# Substitutions in a helical minibinder against ClpS

Target, a cyanobacterial-group protein containing the ClpS adaptor core domain: MSQEILEKTPDSAETKPYPNYRVLLLSDNHNTFEHIETCLTKHVPGMSRDKAHQLALKVRNDGVAVVWVGPKEVAEMYYELLKSEGLTVTIEPDI

Starting binder, 84 residues: DIARQRRLARRILRRLRRFIRRYEAELAKAKEAEEEEEDDEEAEEEDEEDEAYFRRLRRTLSEFYRFEKHLKRWLDSIDAAEAA

Structure prediction before any mutation:
Amino acid sequence: MSQEILEKTPDSAETKPYPNYRVLLLSDNHNTFEHIETCLTKHVPGMSRDKAHQLALKVRNDGVAVVWVGPKEVAEMYYELLKSEGLTVTIEPDI
Amino acid sequence: DIARQRRLARRILRRLRRFIRRYEAELAKAKEAEEEEEDDEEAEEEDEEDEAYFRRLRRTLSEFYRFEKHLKRWLDSIDAAEAA
């Protein structure tokens, strides 16, 4: 009688039952710094201009930056929104 | 461009409101169940799994409200700019 509620109960005490997801911005050759910064400040709550600029630099320098982290369903909505702006984005679990 | 942005924002907002209603209903159901089981002294080992589930529910709902506020403000600014 160990597992009665499978979908609500985690199997491991060390594993987070509902991991956060990262929204990743990736480098591409089409988007300007200005466009990236405008989209991030417009759509990501709490995103300052300074932070958006630092993230754009990180994408140029490292090829990738994390622009938002949180519940999966919310991350998917930010992904859709940023992708619709022409940004190159993906999501992944934040393990 | 502006019309496309408005259509997108409205589409996302509609989907978001469906999620909000679902999560609010789940949270309300959990509150009612908690009140009904308070007089049962022997059934109390559901704590950690249920608490993790309800914490996720509350956190997710909080982020949904934050996202909704942002979308509504953005739509208002689009409407104001076109009316001018």
């Amino acid at each position: 009688m160990s597992q009665e509620i499978l979908e609500k109960t985690p199997d491991s005490a060390e594993t987070k039952p509902y991991p956060n997801y990262r929204v990743l911005l990736l480098s591409d050759n089409h988007n300007t710094f200005e466009h990236i910064e405008t989209c991030l400040t417009k759509h990501v709550p709490g995103m300052s201009r300074d932070k958006a600029h630092q993230l754009a630099l990180k994408v140029r320098n490292d090829g990738v930056a994390v622009v938002w982290v949180g519940p999966k369903e919310v991350a998917e909505m930010y992904y859709e929104l940023l992708k619709s702006e022409g940004l190159t984005v993906t999501i992944e679990p934040d393990i | 461009d502006i019309a496309r942005q408005r259509r997108l924002a409205r589409r996302i907002l509609r989907r978001l409101r469906r999620f909000i209603r679902r999560y609010e209903a789940e949270l309300a159901k959990a509150k009612e169940a908690e009140e009904e089981e308070e007089d049962d002294e022997e059934a109390e080992e559901e704590d950690e799994e249920d608490e993790a589930y309800f914490r996720r529910l509350r956190r997710t709902l909080s982020e949904f409200y934050r996202f909704e506020k942002h979308l509504k403000r953005w739509l208002d600014s689009i409407d104001a700019a076109e009316a001018a």

The site centred on the target helix bearing E73, V74, M77, Y78, E80 and L81, flanked by H43, W68 and loop residues Y18 and P71. The binder met it with two helices. Every structure and outcome here was a model's prediction, not an experimental result.

Each mutant was built on the incumbent, the best design so far, and compared with it. Substituted positions always refer to the binder.

## R to N at position 59

R59, in the second helix, only grazed target N20 and P71. The mutant was flagged as probably far tighter and became the incumbent. N59 made no steady contact, but the binder shifted, so removing a long, poorly engaged side chain may have allowed better seating.

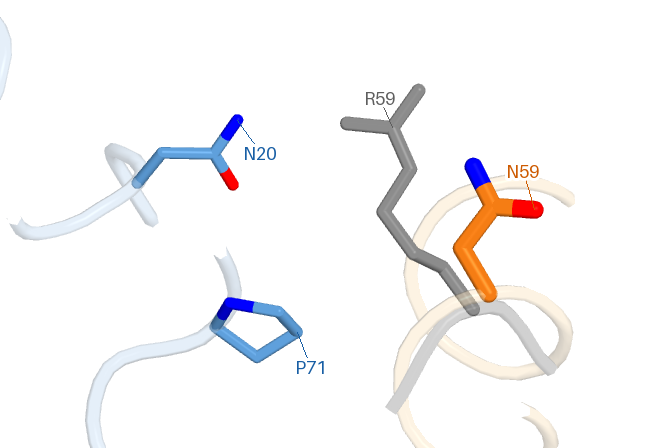
R to N at position 59 near target N20 and P71, with the old side chain gray, the new orange and target residues blue. In every panel, a dashed line is a polar contact in that particular model; the text follows the consensus of the predictions, so the two can differ.

## H to W at position 70

H70, in the second helix, packed against target H43 and hydrogen-bonded to it. The substitution was a large predicted downgrade and was dropped. The model could not place the mutant confidently; the larger ring perhaps could not reproduce histidine's fit.

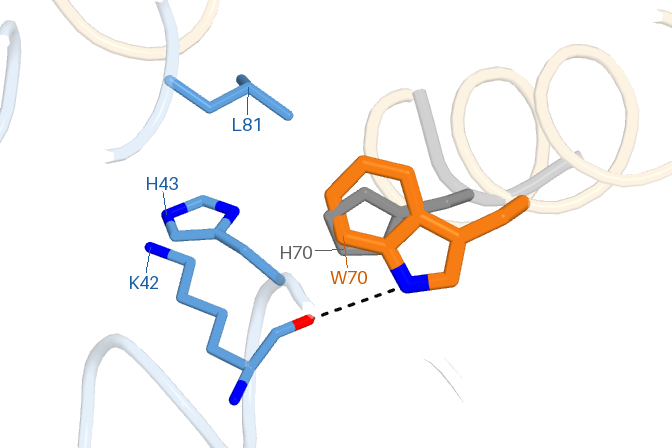
H to W at position 70, with target K42, H43 and L81.

## A to N at position 33

A33, in the first helix, had no steady target contact. In silico, affinity was essentially unchanged, and the incumbent stayed. Asparagine found no partner either.

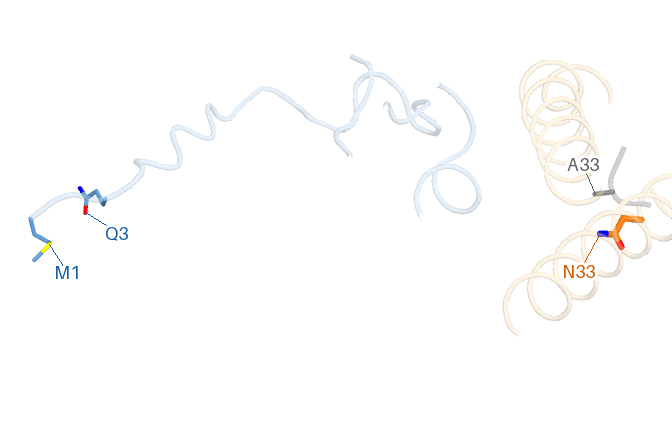
A to N at position 33, with target M1 and Q3.

## Y to F at position 23

Y23, in the first helix, hydrogen-bonded to target E73. As modelled, the substitution impaired binding, so tyrosine stayed. Phenylalanine barely reached E73, suggesting that the missing hydroxyl had been a useful donor to the carboxylate.

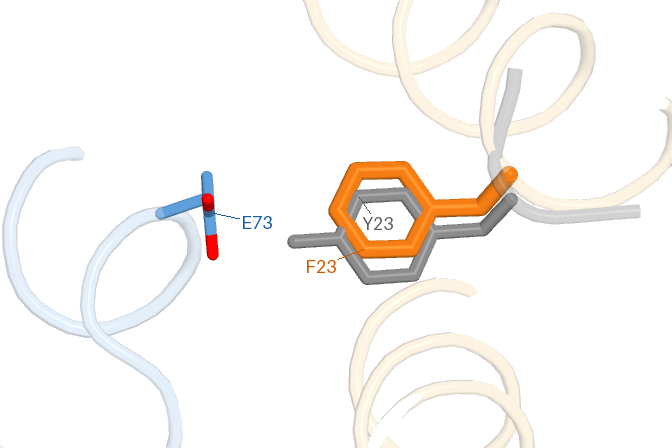
Y to F at position 23, with target E73.

## E to F at position 37

E37 lay in the binder's loop without a steady target contact. With phenylalanine there, the target was predicted to be engaged about equally well, and the incumbent stood. The ring also went unpartnered.

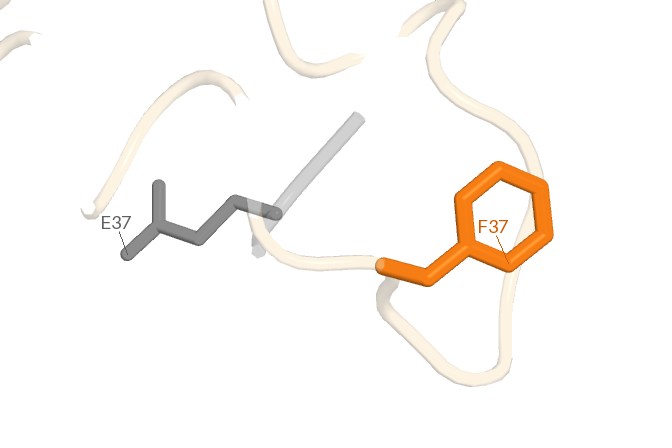
E to F at position 37, with the old binder laid onto the new pose and no target residue close enough to draw.

## H to K at position 70

This mutant again replaced the histidine that packed and hydrogen-bonded against target H43. It was flagged as probably far looser and was discarded. No reliable binding arrangement emerged. Lysine and tryptophan can both donate hydrogen bonds, so histidine's compact shape or ability to accept one may have mattered.

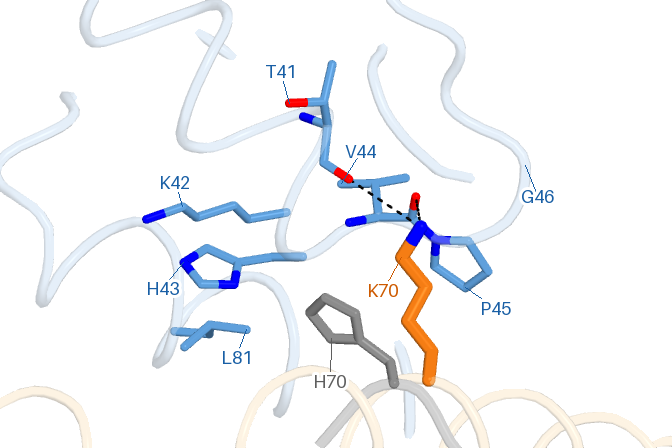
H to K at position 70, with target residues including K42, H43, P45 and L81.

## F to I at position 64

F64, in the second helix, lay against target E73 and V74. The substitution was a computed downgrade and was not kept. I64 only brushed V74, and the binder moved, bringing its R56 against target P17. The shorter, branched side chain probably could not cover the same surface.

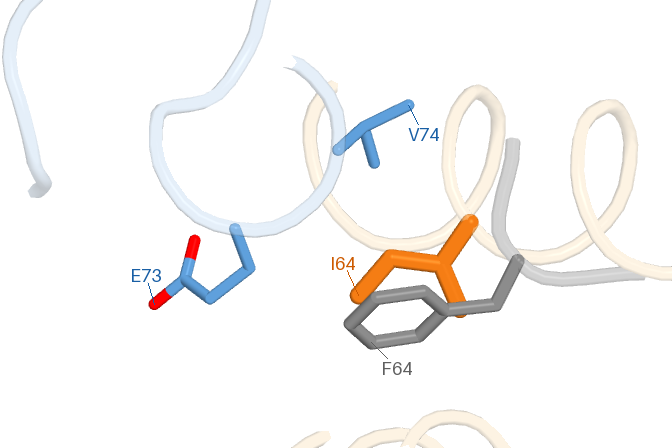
F to I at position 64, with target E73 and V74.

## R to Y at position 22

R22, in the first helix, made only glancing contact with target E4. In silico, affinity fell sharply, and arginine stayed. The mutant's placement was uncertain, and so marginal an original contact did not explain the loss.

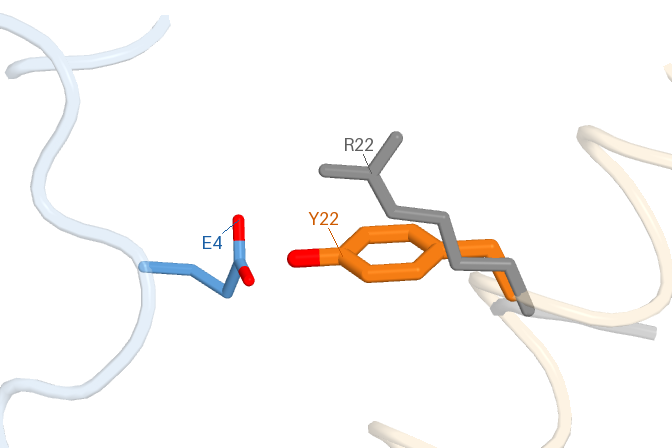
R to Y at position 22 near target E4, with the mutant laid onto the earlier design's pose.

## E to R at position 37 and E to L at position 63

Loop residue E37 had no steady partner, while E63, in the second helix, packed on target P71 and V74. The modelled pair greatly impaired binding and was dropped. No dependable structure of the complex resulted. Position 63 was the likelier cause, given its contacts, but neither substitution was tested alone.

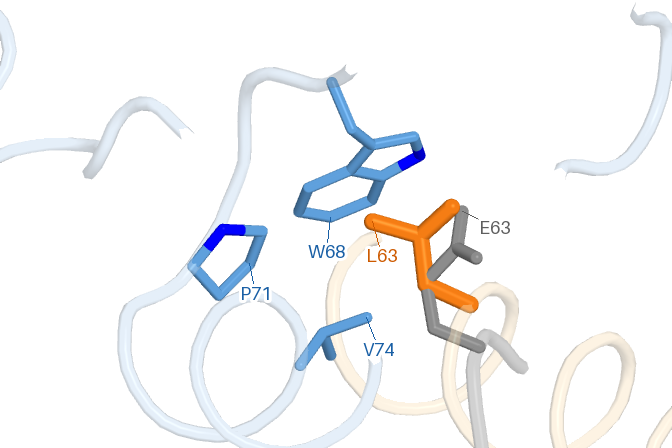
E to L at position 63, with target W68, P71 and V74.

## E to Q at position 26 and E to F at position 49

Neither E26 in the first helix nor E49 in the second touched the target steadily. With both replaced, predicted engagement matched the incumbent's, and neither was kept. The new residues made no lasting contacts, and binder I12 lost its packing on target M77 without evident cost.

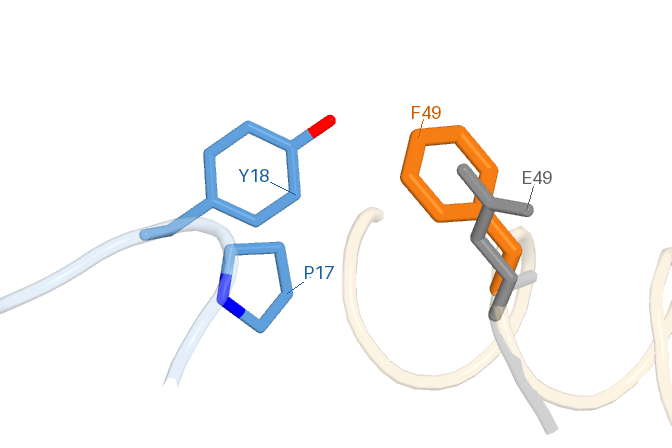
E to F at position 49 near target P17 and Y18, with the old binder laid onto the new pose.

## E to D at position 63

Here E63, which rested on target P71 and V74, was shortened by one methylene. The mutant was flagged as probably far looser and was set aside. The model found no convincing placement. Since the charge was preserved, glutamate's reach probably mattered. Leucine in the earlier pair was also shorter, and lacked the carboxylate.

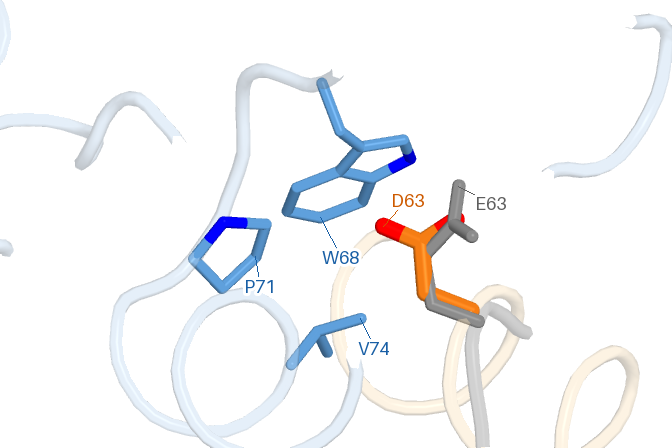
E to D at position 63, with target W68, P71 and V74.

## R to E at position 22

This substitution reversed the charge of R22, which skimmed target E4. It was neutral for predicted binding, and the incumbent remained. E22 had no steady contact. Positive charge thus seemed dispensable, and the earlier loss probably reflected something particular to tyrosine.

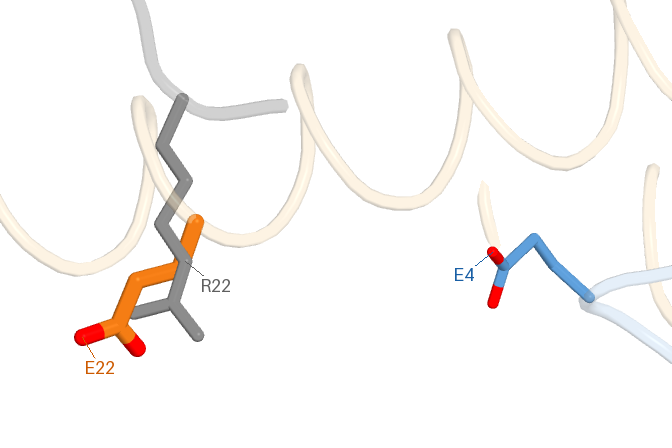
R to E at position 22, with target E4.

## R to I at position 56

R56, in the second helix, hydrogen-bonded to target N20 and the backbone of Y18 and P19, and packed on Y18 and P71. In silico, affinity hardly changed, and arginine was retained. The binder shifted, and I56 kept only the Y18 packing. Exposed hydrogen bonds compete with water, which may explain why these seemed expendable.

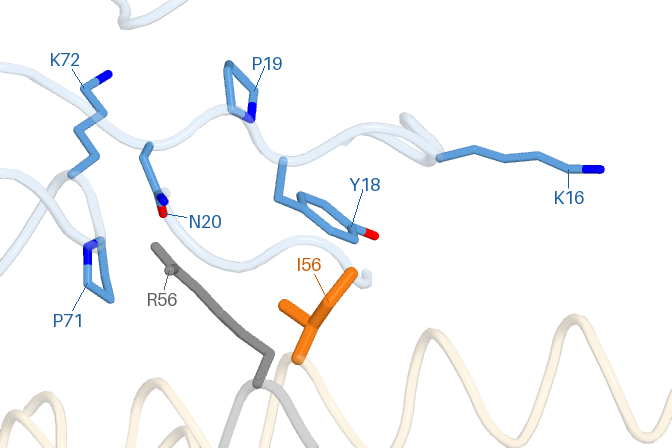
R to I at position 56, with target residues including Y18, P19, N20 and P71.

## Q to K at position 5

Q5, early in the first helix, had no steady partner. As modelled, lysine enhanced binding, and this mutant became the incumbent. The binder repositioned, and K5 formed a salt bridge with target E85, plausibly anchoring that edge of the interface.

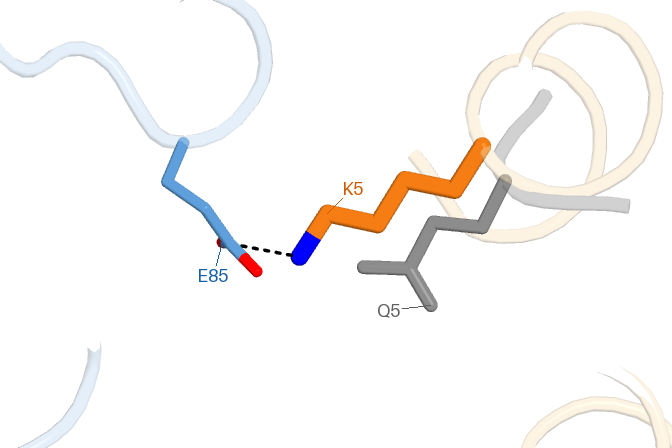
Q to K at position 5, with target E85.

## R to N at position 15 and F to R at position 19

In the first helix, R15 packed on target M77 and formed a salt bridge with E80, while F19 lay against E73 and M77. With both replaced, predicted engagement was far worse, and the pair was rejected.

N15 had no steady contact. R19 preserved the packing partners and added salt bridges to target E73 and E76. As the binder shifted, its R22 paired with E73 and its Y23 packed there, but I12 left target M77 and E63 left target P71. The new salt bridges apparently could not offset the losses, although neither substitution could be blamed individually.

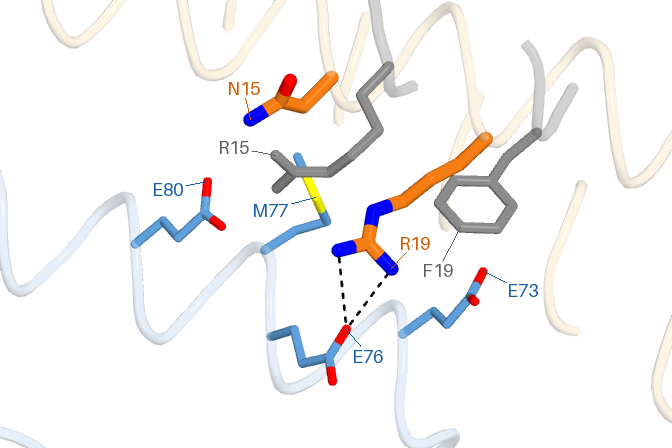
R to N at position 15 and F to R at position 19, with target E73, E76, M77 and E80.

## I to L at position 12 and F to M at position 67

I12, in the first helix, packed on target M77, and F67, in the second, on M77, Y78 and L81. The mutant was flagged as probably tighter and became the incumbent. L12 now lay against target E80 and L81, M67 kept phenylalanine's partners, and binder L8 gained packing on E80. Leucine's different branching and methionine's flexibility may have improved the fit, but their contributions were not separated.

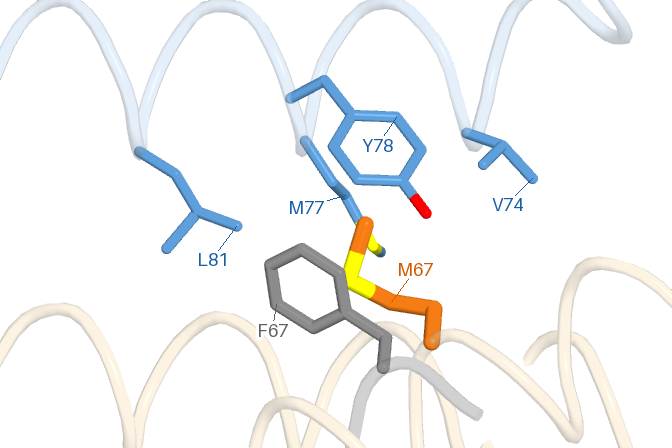
F to M at position 67, with target V74, M77, Y78 and L81.

## The final design

The best design overall: DIARKRRLARRLLRRLRRFIRRYEAELAKAKEAEEEEEDDEEAEEEDEEDEAYFRRLRNTLSEFYRMEKHLKRWLDSIDAAEAA

It carried Q to K at position 5, I to L at position 12, R to N at position 59 and F to M at position 67. Its interface was confidently modelled, and its predicted binding far surpassed the start's.

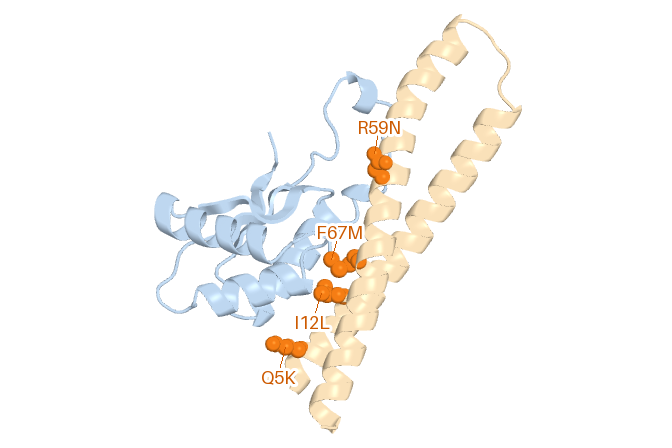
The final complex, with the target pale blue, the binder pale orange and side chains differing from the start as orange spheres.

## What this target wants

The predictions favored nonpolar packing around target M77, Y78 and L81, supplied by binder L12, L16, F19, M67, L71 and W74, with an aromatic ring at position 64 over target V74. Along the target's acidic edge, they favored lysine at binder position 5 for E85 and tyrosine's hydroxyl at 23 for E73, with R15 finally pairing with E76. Histidine at 70 against target H43 and glutamate at 63 against P71 and V74 appeared especially hard to replace.

Asparagine was preferred to arginine at binder position 59, while 26, 33, 37, 49 and 56 each tolerated a substitution. The predictions argued against shortening 63 or 64, tryptophan or lysine at 70, tyrosine at 22, and trading R15 and F19 together for asparagine and arginine.